The target was the ribonuclease P protein component from Alphaproteobacteria.

Target sequence: MDRLRQRADFVAAASGPRMASPAFVVQSRPRDDAGPVRVGFTVTKKVGTATERNRVRRRLRELVKRLDVISMRPHHDYVIVGRRAALDRGFETMFNDLRSALSRLERQTPRQPSDPKPHANSRTRSSE

Starting minibinder sequence: MNMEKAYKLGLKYVDLIFNGASDKKMYKTSKKIFKYASKLPNGKEIIKKFKKYQKKLLDDGEAEAIFDLFAVIKMINEELEEYLKSQ

In silico complex, binder last:
Amino acid sequence: MDRLRQRADFVAAASGPRMASPAFVVQSRPRDDAGPVRVGFTVTKKVGTATERNRVRRRLRELVKRLDVISMRPHHDYVIVGRRAALDRGFETMFNDLRSALSRLERQTPRQPSDPKPHANSRTRSSE
Amino acid sequence: MNMEKAYKLGLKYVDLIFNGASDKKMYKTSKKIFKYASKLPNGKEIIKKFKKYQKKLLDDGEAEAIFDLFAVIKMINEELEEYLKSQ
């Protein structure tokens, strides 16, 4: 999983579907190459001070590091914009928010035969 | 005006978002973008959208406004490329 660092790539991702949660908004976009998942992070200035914005970026990066490999599609870019709630929202709560947002994004993106099946995973594991 | 200069100006605005630049710097840069966008056939509508989303970002801190601004910048680049190709 690579980091999305080029400003042009954020602009290129701008037309993809997006899902909001209390602590962040996630957008995804397919690419025309065979490369790995790339994830980019940013925050609004209104989140707070430079120190607070850096904390949000750090917490969001840690959420993504904890994702299993099937939570994100290969050949896609993901952009995550942090909101002020990410400063103090419980880490496990934000993790569940992220998995839910990614599952909902999957419903808006056509699946390939090799892609994970998030609905089956959600139904099997959470119904009990 | 050429595509390279317009493209770099759009990326400058994106970089200002990432760096948390002052509202004054953001407005100054967007005014330069508007000079280029005003030449497009649909320039007035594009500028209206840009101003709407810039206000949401800078006044309200709306996270989704970042995505909307990236989309308007992308649209400006695409429309300008088409416009220059027809010249």

All structures and effects on binding described here were predicted by computation, and none was measured in an experiment.

The first variant changed binder glycine 20 to alanine, in a loop where the glycine only grazed target Lys45. Predicted affinity was higher, and the mutation was kept. Ala20 rested against target Lys45 and Arg53, so its methyl group probably supplied some packing against the long stems of these basic side chains.

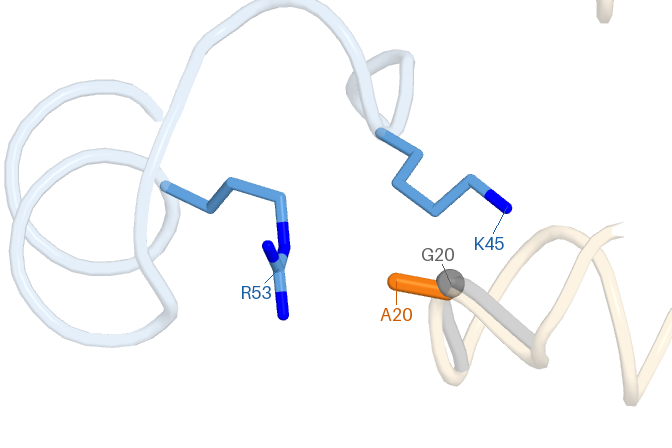
Glycine 20 to alanine beside target Lys45 and Arg53, with the old side chain gray, the new one orange and target residues blue. Each close-up shows one of several predicted models, with close polar atoms joined by dashes; the description keeps to bonds found in a majority of the models.

The next variant combined tyrosine 7 to phenylalanine, phenylalanine 18 to isoleucine, lysine 52 to glutamate and alanine 63 to aspartate. Binder Phe18 had packed against target Arg7, Phe10 and Thr42, while the others made faint contact at most. Predicted affinity was much lower, and the mutations were dropped. No reliable complex emerged. Losing the aromatic ring and placing a charge near target Val81 were both plausible causes.

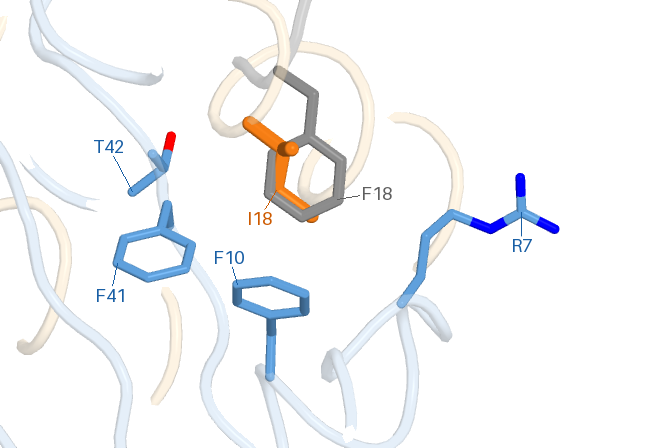
Phenylalanine 18 to isoleucine, with target Arg7, Phe10, Phe41 and Thr42.

Aspartate 15 to tyrosine was paired with glycine 61 to alanine. Binder Asp15 had formed a salt bridge with target Arg7, and Gly61 had brushed target Thr44 and Lys46. The pair gave far lower predicted affinity than the best design so far. The binder's position on the target became uncertain. Tyrosine lacks the charge needed to pair with Arg7, which may have mattered, although the loop mutation could also have contributed.

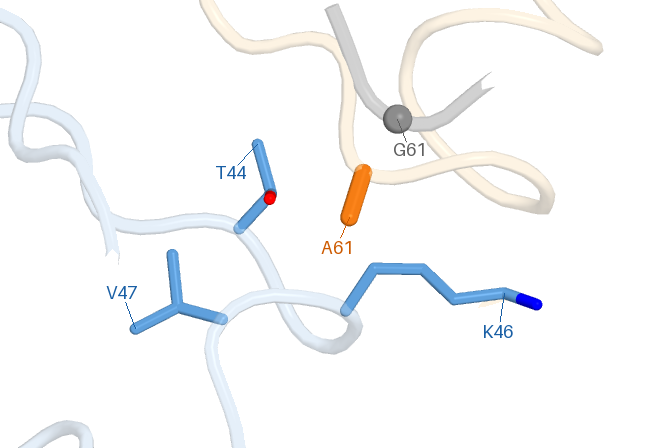
Glycine 61 to alanine, with target Thr44, Lys46 and Val47.

Another variant carried leucine 58 to phenylalanine and glutamate 81 to lysine. The leucine had lightly touched target Lys46, and the glutamate had no lasting contact. Predicted affinity came out lower. Phe58 packed against target Lys46 and made a backbone hydrogen bond to it, but binder Ala21 and Asp23 lost their bonds to target Lys45. The ring may have shifted the binder, or the added positive charge may have suited this basic target poorly.

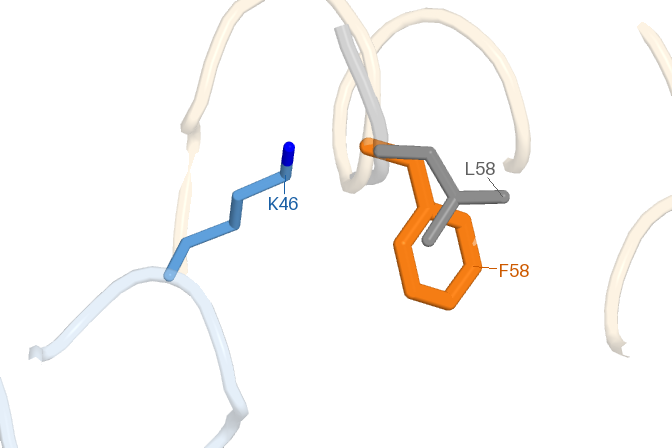
Leucine 58 to phenylalanine, beside target Lys46.

Methionine 3 to glutamate came with phenylalanine 67 to leucine. The methionine made no regular contact, whereas Phe67, on the binder's fourth helix, lay across target strand residues Arg18, Val25, Gln27, Val79 and Val81. Predicted affinity was much higher, and both mutations were carried forward. Leu67 kept the same partners, binder Gly61 gained a backbone hydrogen bond to target Thr44, and binder Ala63 settled against target Val81. The smaller leucine may have let the helix sit closer, but its effect was not separated from that of the added negative charge.

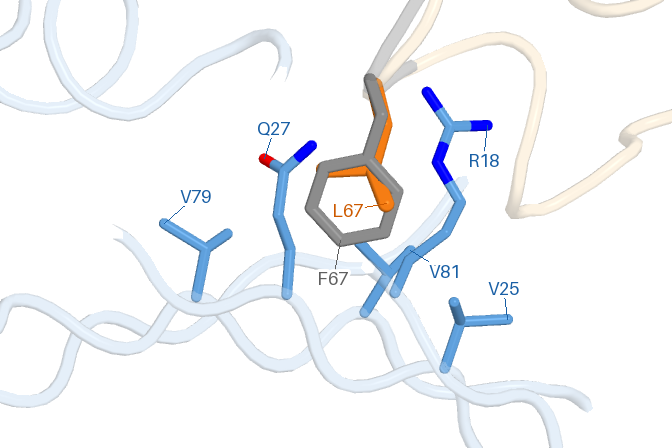
Phenylalanine 67 to leucine, with target Arg18, Val25, Gln27, Val79 and Val81.

Phenylalanine 18 to serine was then tried with aspartate 59 to glutamine. The ring had rested on target Arg7, Phe10 and Thr42, while the aspartate just reached target Lys46. The result was far lower predicted affinity, with no dependable placement of the binder. A small polar serine seemed unlikely to replace the ring's packing, though the second mutation left the cause open.

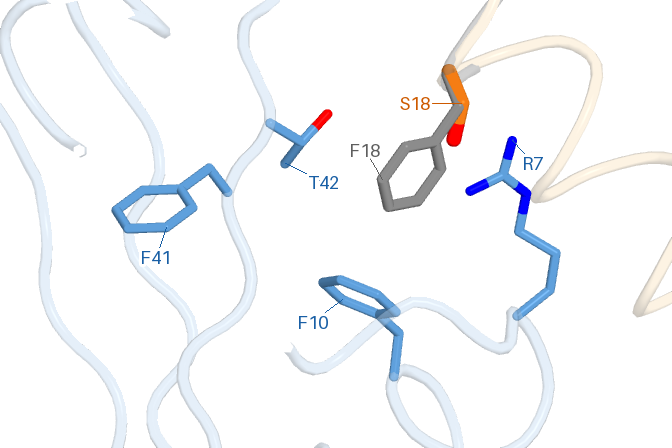
Phenylalanine 18 to serine, overlaid on the earlier design's pose, with target Arg7, Phe10, Phe41 and Thr42.

One variant brought together asparagine 19 to aspartate, aspartate 59 to glutamate, glycine 61 to aspartate and glutamate 62 to aspartate. The glycine's backbone had bonded to target Thr44, and the other three had skimmed target Arg7, Lys46 and Thr44, respectively. Predicted affinity was higher, making this the best design so far, with all four retained. Asp61 hydrogen bonded to target Thr44 and the backbone of Arg84, and lay against target Lys46 and Arg83. Binder Phe18 gained a backbone bond to target Arg57, while binder Leu57 and Ile66 lost some packing. A short acidic side chain plausibly suited the basic surroundings of position 61, although this variant could not assign the gain to it.

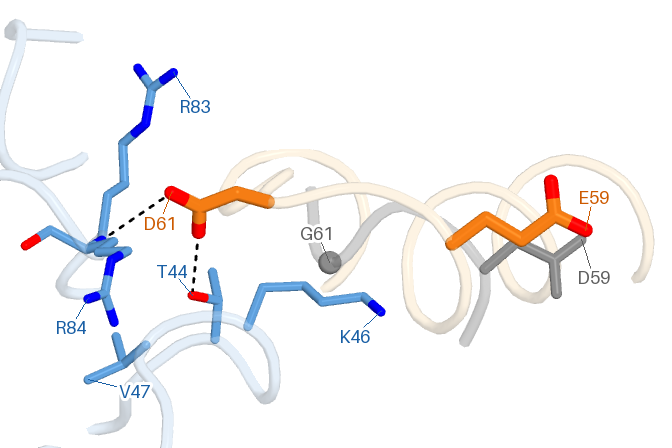
Glycine 61 to aspartate and aspartate 59 to glutamate, with target Thr44, Lys46, Arg83 and Arg84.

Alanine 63 to glutamine was tested alone, at a position tucked against target Val25 and Val81. Predicted affinity was much lower. The complex could not be modelled with confidence, which suggested that a long polar side chain did not fit where a methyl group had met the valines.

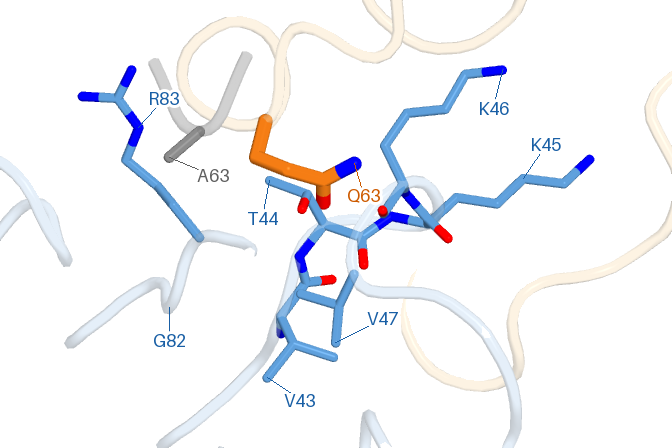
Alanine 63 to glutamine, overlaid on the earlier design's pose, with target Val43, Thr44, Gly82 and Arg83.

The same contact with target Val25 and Val81 was altered by mutating alanine 63 to aspartate. Here too, predicted affinity was far lower than for the best design so far. Asp63 formed a salt bridge with target Arg83, as did binder Glu64, but Asp63 did not pack against the valines, and binder Asp61 lost its hydrogen bonds to target Thr44 and Arg84. The new charge pairs apparently could not repay the lost packing and disturbed loop.

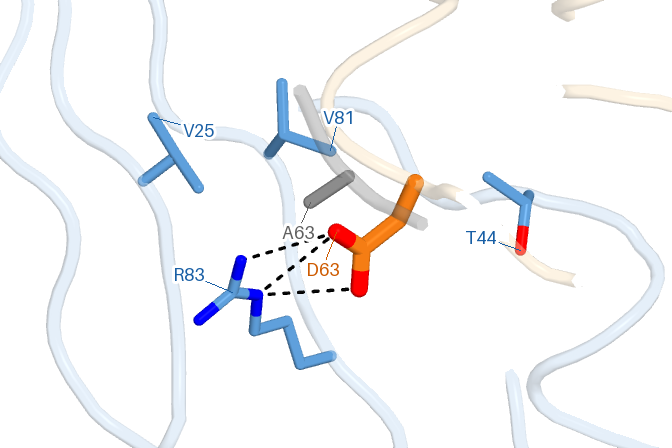
Alanine 63 to aspartate, with target Val25, Thr44, Val81 and Arg83.

Aspartate 23 to glutamate, aspartate 61 to leucine, leucine 67 to lysine and aspartate 68 to glycine were made together. Binder Asp23 and Asp68 had formed salt bridges with target Lys45 and Arg18, respectively. Asp61 had bonded to target Thr44 and Arg84, and Leu67 had covered the target's strand valines. This combination had much lower predicted affinity and no well-defined binding position. A lysine among valines and beside target Arg18 was one likely liability, and the removal of acidic groups was another.

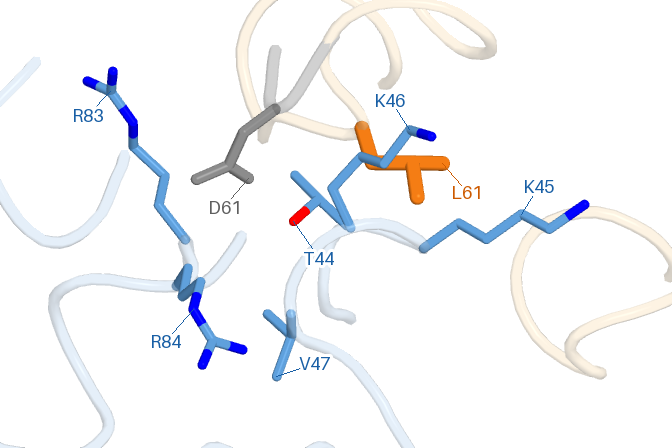
Aspartate 61 to leucine, overlaid on the earlier design's pose, with target Thr44, Lys46, Arg83 and Arg84.

On the binder's first helix, leucine 11 to phenylalanine accompanied aspartate 15 to isoleucine. The leucine had touched target Arg7 and Ala8, and the aspartate had paired with the charge of that arginine. Predicted affinity proved far lower. Both new residues leaned on target Arg7, but the salt bridge and the Ala8 contact were gone. Hydrophobic contact seemed a poor substitute for charge pairing, though the ring may have carried its own cost.

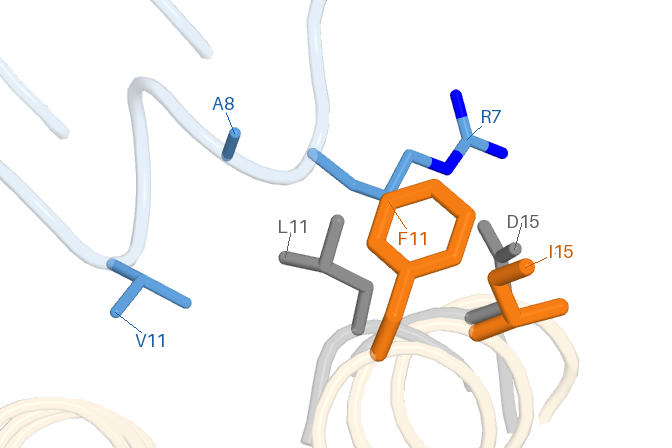
Leucine 11 to phenylalanine and aspartate 15 to isoleucine, with target Arg7, Ala8 and Val11.

Aspartate 62 to phenylalanine changed a binder loop residue that had only glancing contact with target Thr44. This single mutation left predicted affinity much lower and the bound structure unresolved. The old contact did not explain so large an effect. Loop shape or the loss of negative charge may have been involved.

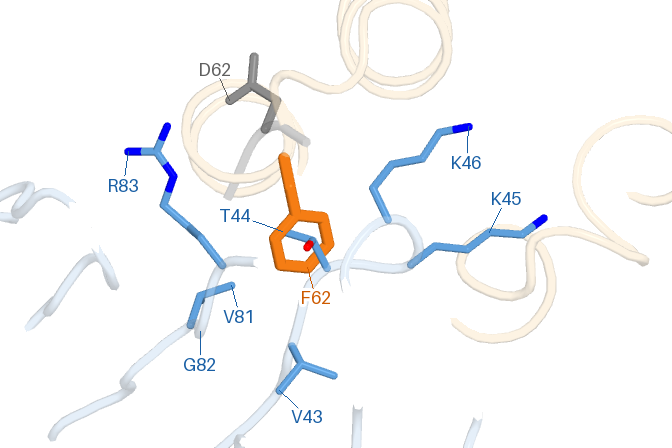
Aspartate 62 to phenylalanine, overlaid on the earlier design's pose, with target Thr44, Lys46, Val81 and Arg83.

Leucine 11 to phenylalanine was also combined with glutamate 64 to valine. The leucine had sat against target Arg7 and Ala8, while the glutamate had formed a salt bridge with target Arg18 and touched target Val25. Much lower predicted affinity followed. Phe11 kept the leucine's partners and added target Val11, and Val64 retained only the Val25 contact. The lost salt bridge offered one explanation, but both variants with Phe11 fared badly, so the ring remained a suspect.

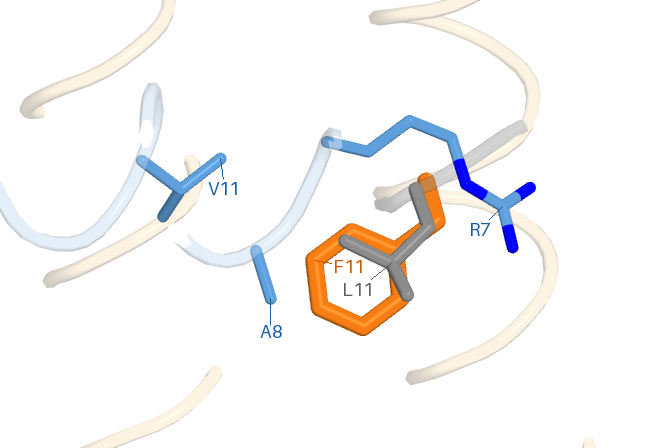
Leucine 11 to phenylalanine, with target Arg7, Ala8 and Val11.

A further variant contained serine 22 to leucine, leucine 67 to tyrosine, isoleucine 73 to tyrosine and asparagine 77 to tryptophan. Binder Leu67 had lain on the target's strands and Ile73 on target Val11, while the serine and asparagine had grazed target Lys45 and Val11, respectively. Its predicted affinity was far lower, and no trustworthy complex was obtained. Three large aromatic groups on the fourth helix may have kept it from seating.

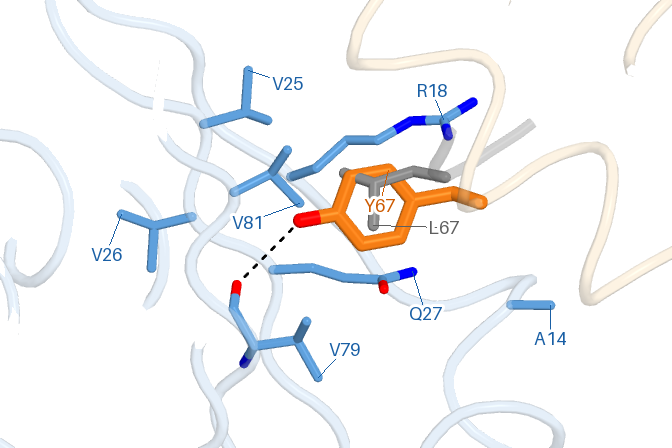
Leucine 67 to tyrosine, with target Arg18, Val25, Gln27, Val79 and Val81.

Serine 22 to glycine, aspartate 60 to glutamate, aspartate 61 to glycine and alanine 71 to glycine came next. Of the old residues, only Asp61 had made substantial contact, with target Thr44, Lys46, Arg83 and Arg84. Predicted affinity was lower. Gly61 bonded to target Thr44 through its backbone but lacked the other contacts. That loss may have contributed, as may the flexibility of the added glycines.

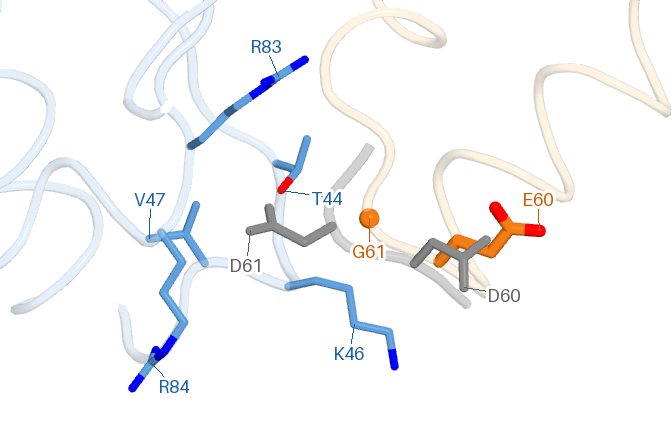
Aspartate 61 to glycine and aspartate 60 to glutamate, with target Thr44, Lys46, Arg83 and Arg84.

Aspartate 60 to asparagine was paired with aspartate 68 to asparagine. The first aspartate had brushed target Lys46, and the second had made a salt bridge with target Arg18. Predicted affinity was essentially unchanged, and the mutations were not adopted. Asn68 still hydrogen bonded to target Arg18, so a neutral polar partner appeared sufficient, perhaps because binder Glu64 also paired with that arginine.

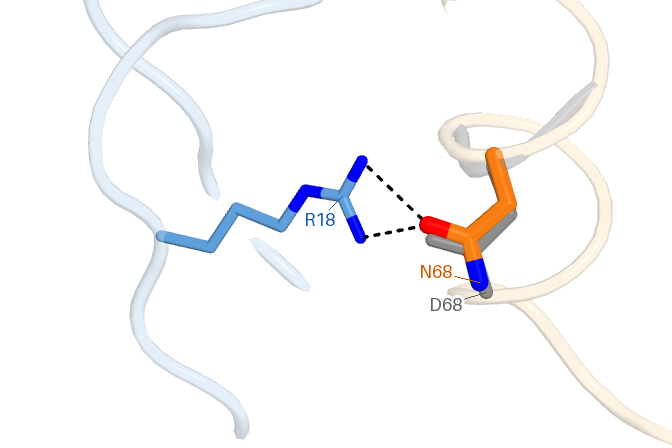
Aspartate 68 to asparagine, beside target Arg18.

Glutamine 54 to glutamate was tried with aspartate 61 to glycine. The glutamine had no persistent contact, whereas the aspartate had engaged target Thr44, Lys46, Arg83 and Arg84. Relative to the best design so far, predicted affinity was lower. Glu54 found no stable partner, and Gly61 only skimmed target Thr44 and Lys46. Both returns to glycine had thus lost ground, which supported a role for Asp61 without isolating it.

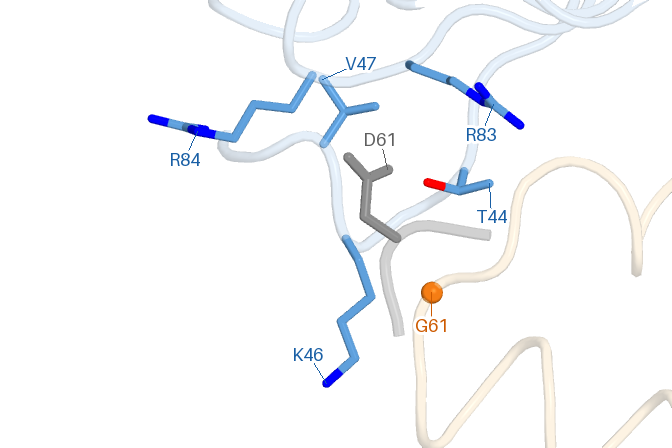
Aspartate 61 to glycine, with target Thr44, Lys46, Arg83 and Arg84.

The best design overall came from the seventh variant and had much higher predicted affinity than the start, with a confidently modelled interface. Its mutations had introduced Glu3, Asp19, Ala20, Glu59, Asp61, Asp62 and Leu67.

Its sequence: MNEEKAYKLGLKYVDLIFDAASDKKMYKTSKKIFKYASKLPNGKEIIKKFKKYQKKLLEDDDAEAILDLFAVIKMINEELEEYLKSQ

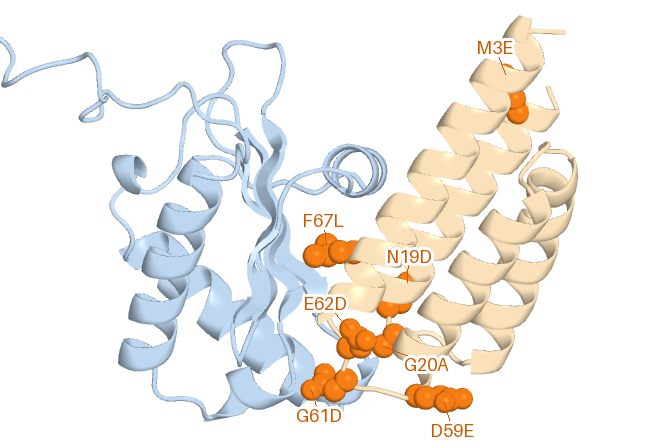
The whole final complex, with the target pale blue, the binder pale orange and side chains that differ from the start as orange spheres.

The predictions favored a binder with compact hydrophobic side chains against the target's strands: alanine at 63 for target Val25 and Val81, and leucine at 67 for the wider valine patch. They also favored keeping binder Phe18 against target Arg7, Phe10 and Thr42, and alanine over glycine at 20. Binder Leu11, Val14, Ile66, Phe70, Ile73 and Lys74 supplied further packing. Around this core, the favored design met the target's basic residues with acidic ones: binder Asp15 for target Arg7, Asp23 for Lys45, Glu64 for Arg18, and Asp61 beside Lys46 and Arg83. Binder position 68 appeared to accept either aspartate or asparagine.

The clearest things to avoid, each shown by a single mutation, were glutamine or aspartate at 63 and phenylalanine at 62. With less certainty, because other mutations came along, the predictions also disfavored replacing Phe18 or Asp61, putting lysine or tyrosine at 67 or phenylalanine at 11, and trading the salt bridges at 15 and 64 for hydrophobic contact.